# A minibinder against a DUF3887 domain-containing protein

The binder covers a face of the target made of strands and loops, where leucine, isoleucine and valine side chains lie among polar and charged ones, with helices at the edges. The target is a DUF3887 domain-containing protein from Planktothricoides, and the sequence used may be one domain of it. All structures and outcomes here are computed, and none has been checked by experiment.

Target sequence: MKTSISLCLFGSLVFGTAIPAYAQAYSDVAYPEILAQSQTSEAIAQELIRLMAEGDFETAATKYDAEQKVTAENLEAEWSKFIQQNGDFKQQVEIRENLGNAVVITCEFEKQTIDLIVVLNEANEVISLNLPEN

Starting binder, 65 residues: SEALKARIRVDLAGKNEAEIREILQVSLRQNLDALKAAGAGAGEINRRMNPFTIAFLEVYREMQQ

Here is the predicted structure of the unmutated complex.
Amino acid sequence: MKTSISLCLFGSLVFGTAIPAYAQAYSDVAYPEILAQSQTSEAIAQELIRLMAEGDFETAATKYDAEQKVTAENLEAEWSKFIQQNGDFKQQVEIRENLGNAVVITCEFEKQTIDLIVVLNEANEVISLNLPEN
Amino acid sequence: SEALKARIRVDLAGKNEAEIREILQVSLRQNLDALKAAGAGAGEINRRMNPFTIAFLEVYREMQQ
Repeated sequence: MKTSISLCLFGSLVFGTAIPAYAQAYSDVAYPEILAQSQTSEAIAQELIRLMAEGDFETAATKYDAEQKVTAENLEAEWSKFIQQNGDFKQQVEIRENLGNAVVITCEFEKQTIDLIVVLNEANEVISLNLPEN
Repeated sequence: SEALKARIRVDLAGKNEAEIREILQVSLRQNLDALKAAGAGAGEINRRMNPFTIAFLEVYREMQQ
């Protein structure tokens, strides 16, 4: 059993050490649920970036956690600003890291290659897309 | 920030990949729950989650050397 051990921005994970008190099992092998999420999270992250690059912000917004109430207009504004600074999107180059809930995808833009970070919750809904500022 | 990375280094020291993924998952859940409870909207969630996620990934990369 892997526990959903409590931690938050002000919990022990960020500012302290938090080994789950019940966490006997995950010291032995990777948990199938976490590994399965990582494969699904890759597909969702890649699709999110593709939708943004195609200008389908309506569909992109549907990938987000509904409680956050992300709108297509919000996504379009952020993406347009990012493209204005970095040039047009060209391609996804590779998945640089996948930690299950955070997927880092190296993307080529006209002006430079930039790592975009997609963060997902346990239900594989997007909670943030990091578009690095220049 | 360097202070945040220093704390994350302590938390990740000696952890294997599965443990690191679990620590990230739990931390993201807790941070998200706290932000929602405080009434944060999507923009604020994005701005608040990014520094933590970036610091976490930077420490993870250091460990992969």

The binder engages through its second and third helices. Its L24, F56, L57 and Y60 gather around target L99, its L28 and T53 meet target V119, and its K36, R29 and R61 form salt bridges. Each mutant is made from the best design so far and compared with it.

## 1. R48->D

Introduced into this binder, R48->D is a predicted improvement for binding. Neither arginine nor aspartate at this third-helix position keeps a steady contact with the target. The binder shifts, bringing its L24 against target N101, while its R61 stops resting on the like-charged target R96. The charge reversal may act indirectly, through this repositioning. The mutation is carried forward.

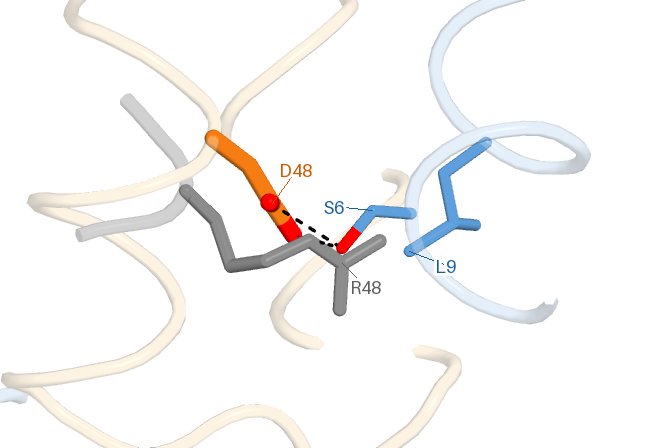
R48->D near target S6 and L9, with the old side chain in gray, the new one in orange and target residues in blue. Throughout, dashed lines are the polar contacts of just the one model drawn; some don't hold up in repeat predictions, and the text doesn't count them.

## 2. M49->I

The M49->I mutation boosts predicted affinity for the target. Methionine at this third-helix site makes no lasting contact, whereas isoleucine reaches target V119. The pose moves, and binder N46 no longer lies against target S128. A compact, less flexible hydrophobic side chain plausibly suits the valine on this strand. The mutation joins R48->D in the best design so far.

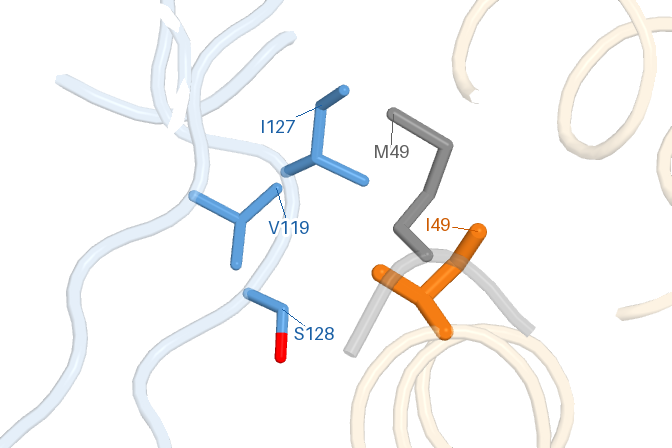
M49->I with target V119, I127 and S128.

## 3. E58->D

Predicted affinity following E58->D turns out about the same. The mutation shortens a third-helix side chain while keeping its negative charge. Although the pose shifts, neither acid engages the target steadily, which probably explains the tolerance. The best design so far keeps E58.

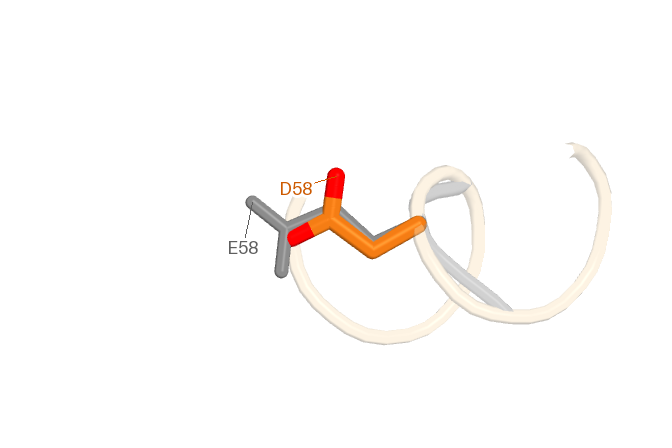
E58->D, with the old binder laid onto the new pose and no target residue close enough to draw.

## 4. R21->V

For the R21->V mutant, the modelled interface binds worse. In the second helix, arginine hydrogen-bonds to the backbone of target N98 and leans on target L99. Valine loses that bond, keeps L99 and adds target I34, which binder E22 also picks up.

Further along, binder L24 loses its contact with target N101, and binder Q25 its hydrogen bond to the same residue. The cost may lie in this disturbance, perhaps because a short, branched side chain seats the helix differently. R21 stays.

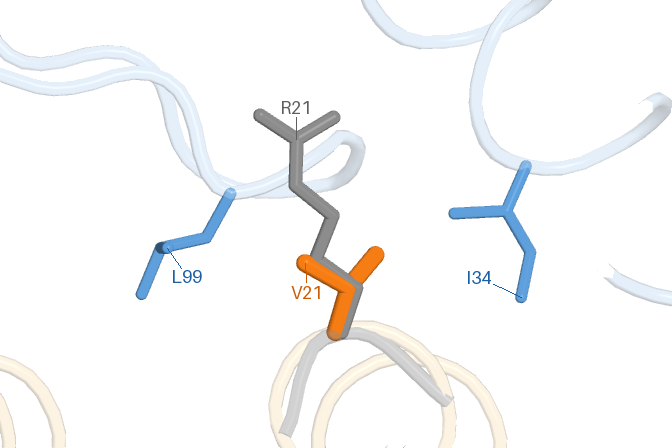
R21->V with target I34 and L99, the old binder laid onto the new pose.

## 5. Q25->Y

With Q25->Y, the predicted hold of the binder on the target loosens sharply. Glutamine, in the second helix, hydrogen-bonds to target N101 and fits against both N101 and target E122. The mutant has no reliable placement, so its contacts cannot be read. A rigid ring is probably a poor substitute for a flexible amide between these polar loop residues. The mutation is dropped.

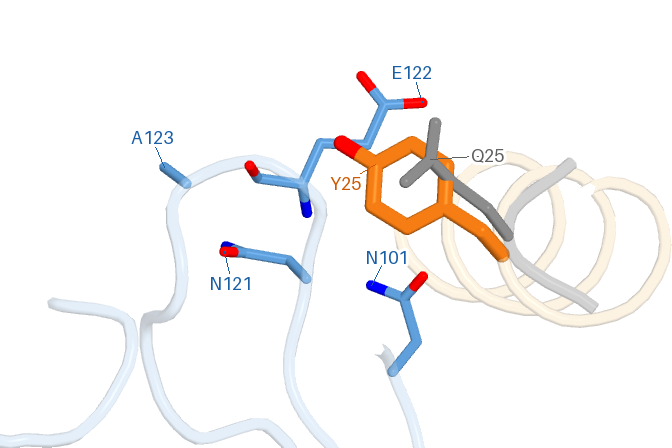
Q25->Y laid onto the earlier design's pose, with target N101, N121, E122 and A123.

## 6. E19->L

The E19->L mutant is predicted to bind the target far worse. It replaces an acid early in the second helix with a hydrophobic side chain, and the binder changes position. Neither residue has a stable partner on the target, so the contacts do not explain the loss. E19 is retained.

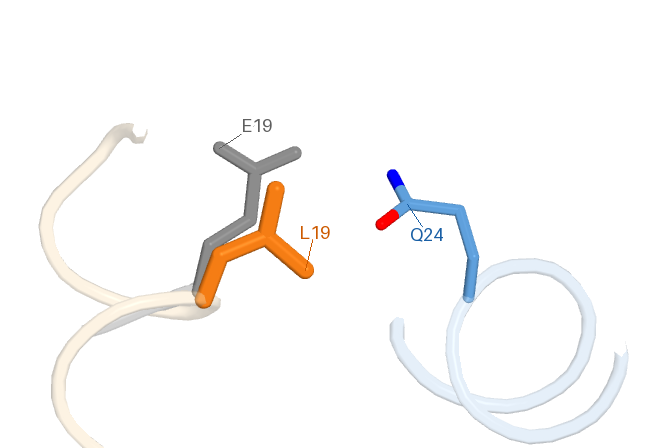
E19->L near target Q24, the old binder laid onto the new pose.

## 7. V26->I

In the model, V26->I is a neutral change for binding. Valine at this second-helix position has no steady target contact in the best design so far. Isoleucine, one carbon larger, touches target Y22 in a shifted pose. The aromatic ring is a reasonable hydrophobic partner, but the contact brings no clear benefit, and V26 stays.

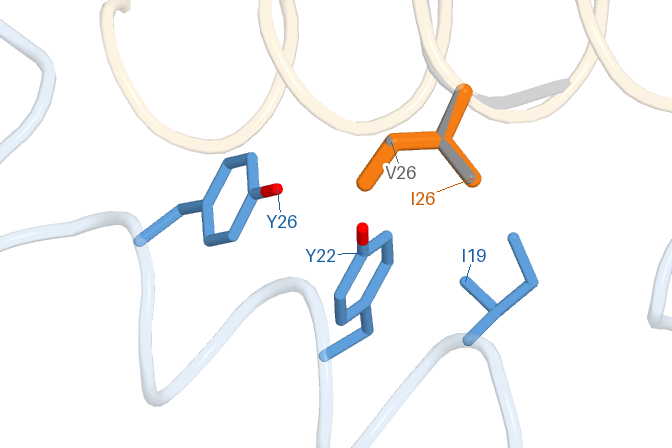
V26->I with target I19, Y22 and Y26, the old binder laid onto the new pose.

## 8. A42->L

The A42->L mutation leaves computed affinity essentially intact. Alanine, near the start of the third helix, sits against target Q68. Leucine meets target V70 and N74 instead, and as the binder moves, its N46 gains a hydrogen bond to target E78. This edge seems to accept a larger side chain by trading one set of contacts for another. The mutation is not kept.

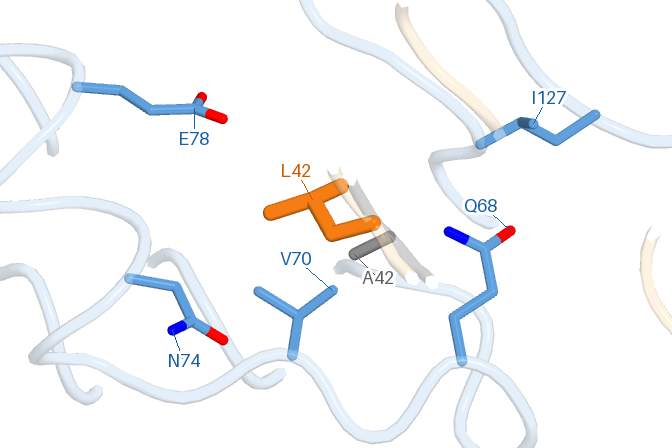
A42->L with target Q68, V70, N74, E78 and I127, the old binder laid onto the new pose.

## 9. E19->A

Predicted affinity following E19->A comes out lower. Like glutamate, alanine forms no persistent contact with the target. The loss is smaller than with leucine, but since alanine is small, added bulk cannot account for both results. The contacts again offer no cause, and the best design so far is unchanged.

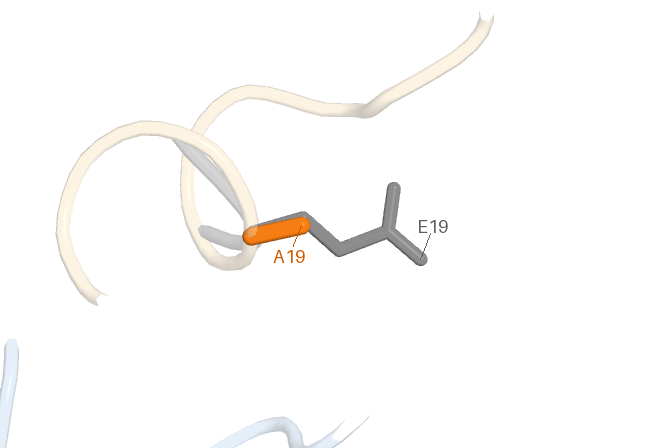
E19->A, with the old binder laid onto the new pose and no target residue within drawing range.

## 10. L4->F

For the L4->F mutant, the modelled interface binds much as before. Position 4 is in the first helix, outside the pair that carries the interface. The pose shifts, but the aromatic ring finds no steady target partner, just as leucine finds none. L4 remains.

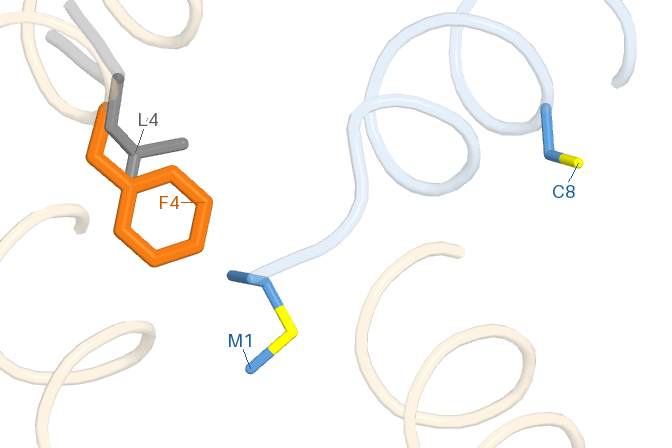
L4->F near target M1 and C8.

## 11. S27->I

With S27->I, the binder's predicted hold on the target becomes much weaker. Serine has no regular target contact, though it lies in the second helix beside the interface residue L28. The mutant cannot be placed on the target with confidence. A bulky, branched side chain might disturb the binder's own packing, but the contacts cannot confirm this. The mutation is discarded.

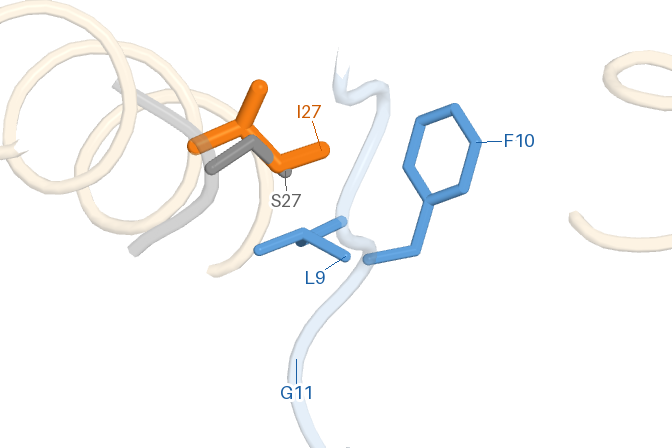
S27->I laid onto the earlier design's pose, with target L9, F10 and G11.

## 12. I23->V

The I23->V mutant is expected to bind the target about as well. The mutation trims one carbon from a second-helix side chain while keeping it branched and hydrophobic. The pose changes, but neither residue holds a target contact, so there is apparently little to gain or lose. I23 stays.

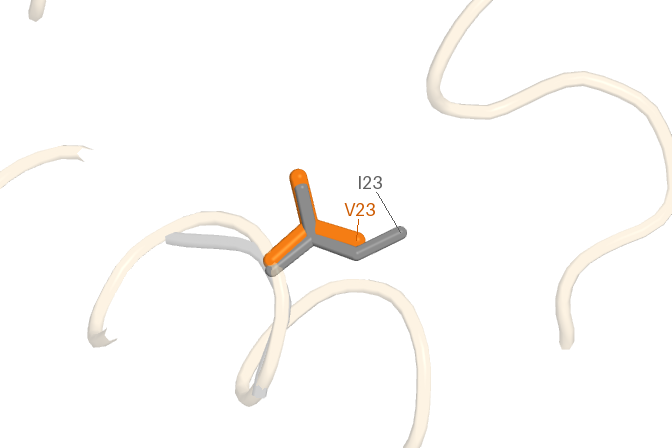
I23->V, with the old binder laid onto the new pose and no target residue near enough to show.

## 13. Q25->L

Q25->L is a large setback for predicted binding. Leucine still rests against target E122, but loses both the packing and the hydrogen bond that glutamine makes with target N101. The binder shifts, and its L24 comes away from N101 too. Leucine is close to glutamine in size, so this result and the tyrosine one together suggest that the site needs the amide's hydrogen bonding as well as a good fit. Q25 is retained.

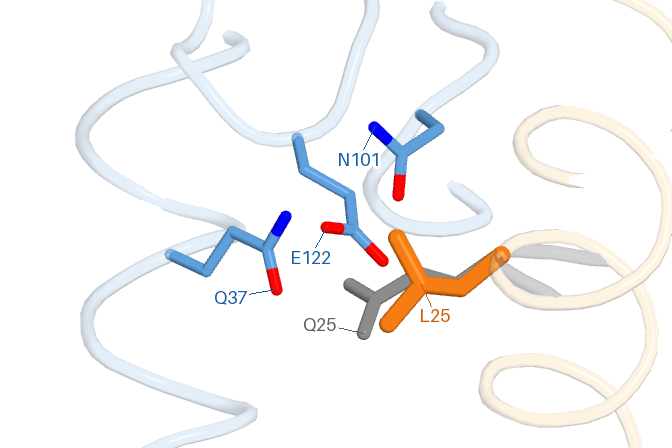
Q25->L with target Q37, N101 and E122, the old binder laid onto the new pose.

## 14. Y60->L

The Y60->L mutation severely compromises predicted affinity. Tyrosine, late in the third helix, is part of the cluster around target L99. No dependable pose emerges with leucine. The likely inference is that hydrophobicity alone is not enough here, and that the reach or broad face of tyrosine helps enclose L99. The mutation is dropped.

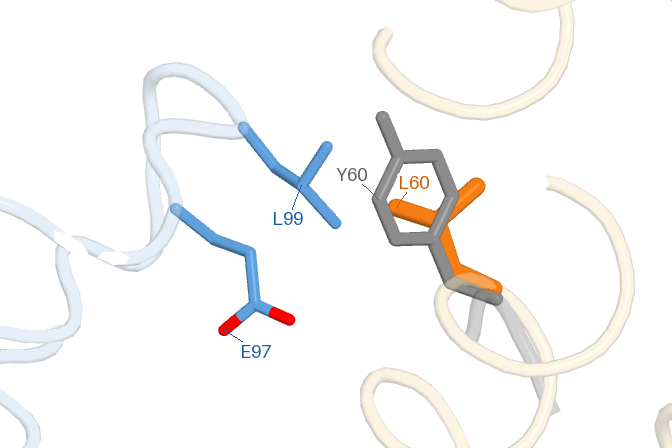
Y60->L laid onto the earlier design's pose, with target E97 and L99.

## 15. P51->A

Computed affinity following P51->A turns out much higher. Neither residue contacts the target steadily, but the binder settles differently. Its N46 and I49 now pack against target S128, and N46 trades a hydrogen bond to S128 for one to the backbone of target L129. Binder A42 leaves target Q68.

Proline within a helix lacks a backbone hydrogen-bond donor and tends to cause a kink. Alanine probably lets the third helix run more regularly along the target strand. The mutation is carried forward with R48->D and M49->I.

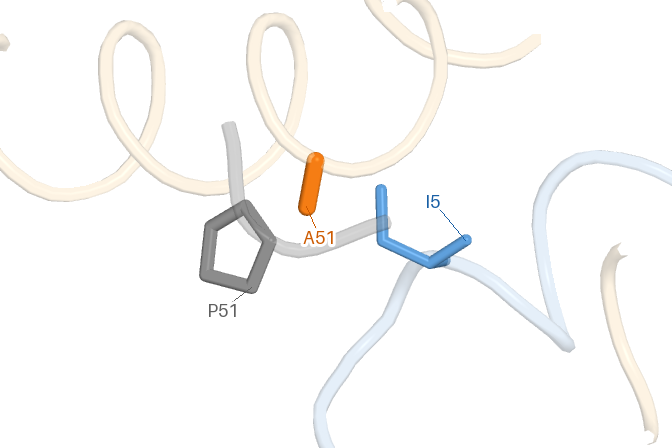
P51->A near target I5.

## 16. L35->G

For the L35->G mutant, the predicted interface binds worse. Position 35, late in the second helix, has no steady target contact with either residue. As the pose shifts, however, binder K36 loses its salt bridge to target D65 and binder I45 leaves target Q68. Binder N46 exchanges packing against target S128 for a hydrogen bond to it. Glycine is flexible and removes the leucine side chain, so it may undermine the support for these nearby contacts. L35 stays.

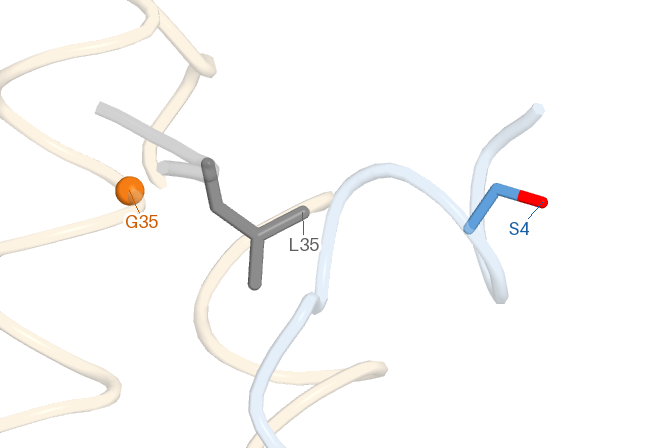
L35->G near target S4.

## 17. E19->F

With E19->F, the modelled hold on the target is about unchanged. Phenylalanine reaches target A23 in a shifted pose, where glutamate has no lasting partner. Glutamate is therefore replaceable, despite the leucine and alanine results. The new contact might offset a cost, but those mutants lacked P51->A, so the comparison is imperfect. The mutation is not adopted.

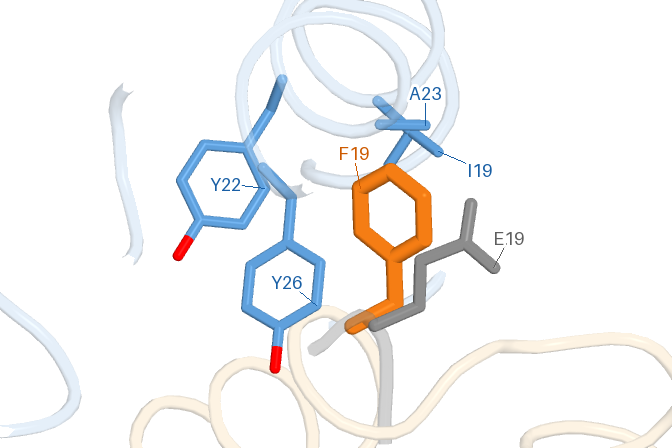
E19->F with target I19, Y22, A23 and Y26.

## 18. R21->E

The R21->E mutant is predicted to bind the target about as well. Here arginine hydrogen-bonds to target S38 and the backbone of target N98, and packs against target L99. Glutamate keeps only the L99 contact, so neither those bonds nor the positive charge appears essential in this design. Unlike valine, both residues are long, polar and unbranched near the backbone, which may be what suits the site, though valine was tried without P51->A. The best design so far keeps R21.

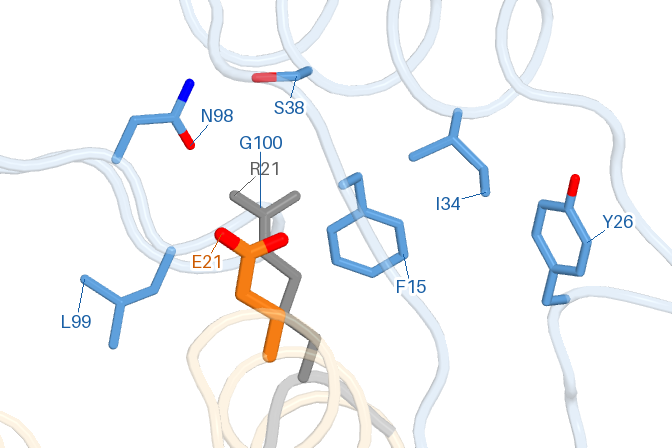
R21->E with target residues including I34, S38, N98 and L99.

## 19. E19->D

E19->D is computed to be a neutral change for binding. Aspartate preserves the charge on a shorter side chain and, like glutamate, makes no steady target contact. No simple rule of charge or size covers all the substitutions at this position. E19 remains.

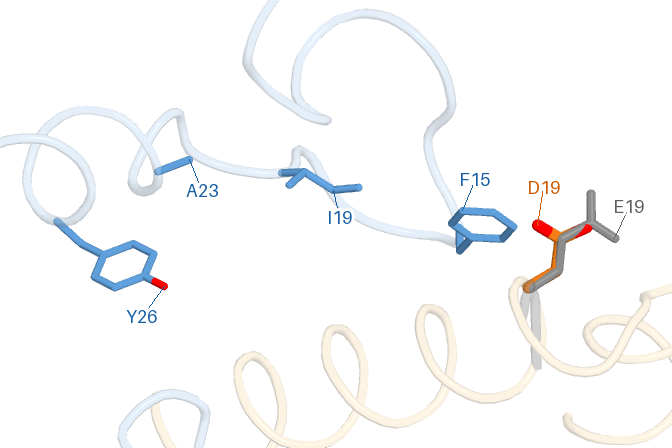
E19->D with target F15, I19, A23 and Y26.

## The final design

The best design overall is R48->D/M49->I/P51->A. Its interface is predicted with confidence, and it is expected to bind far better than the starting binder.

Final sequence: SEALKARIRVDLAGKNEAEIREILQVSLRQNLDALKAAGAGAGEINRDINAFTIAFLEVYREMQQ

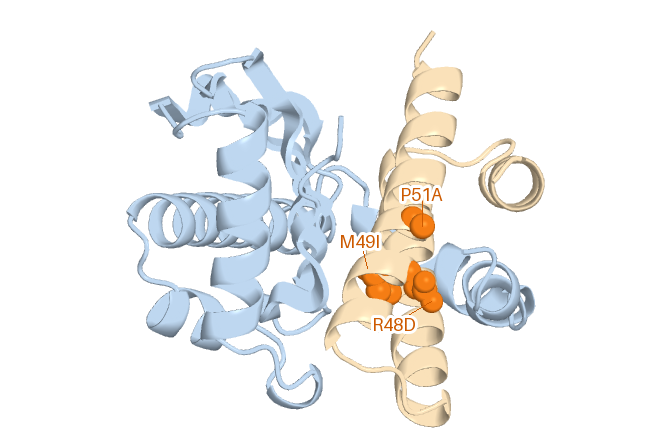
The final complex, with the target in pale blue, the binder in pale orange and side chains that differ from the start as orange spheres.

## What this target wants from a binder

The predictions favor hydrophobic cover over two neighboring areas. Binder L24, F56, L57 and Y60 surround target L99, with Y60 doing a job that leucine does not. Binder L28, L32, I49 and T53 cover target V119 and I127, and isoleucine is preferred to methionine at 49.

Around these areas, the models favor well-placed polar groups. Binder Q25 should keep its amide for target N101, while binder N46 and N50 hydrogen-bond to the backbone of target L129. Salt bridges join binder R29 to target E122, binder K36 to target D65 and E67, and binder R61 to target E97. Of these polar positions, only 25 is probed directly. Binder position 21 accepts arginine or glutamate.

Positions without steady target contacts matter too: the predictions favor alanine over proline at binder position 51 and aspartate over arginine at 48. They argue against valine at 21, leucine or tyrosine at 25, isoleucine at 27, glycine at 35 and, for unclear reasons, leucine or alanine at 19. Larger hydrophobic side chains at 19, 26 and 42 can find new contacts on the rim, but bring no predicted gain.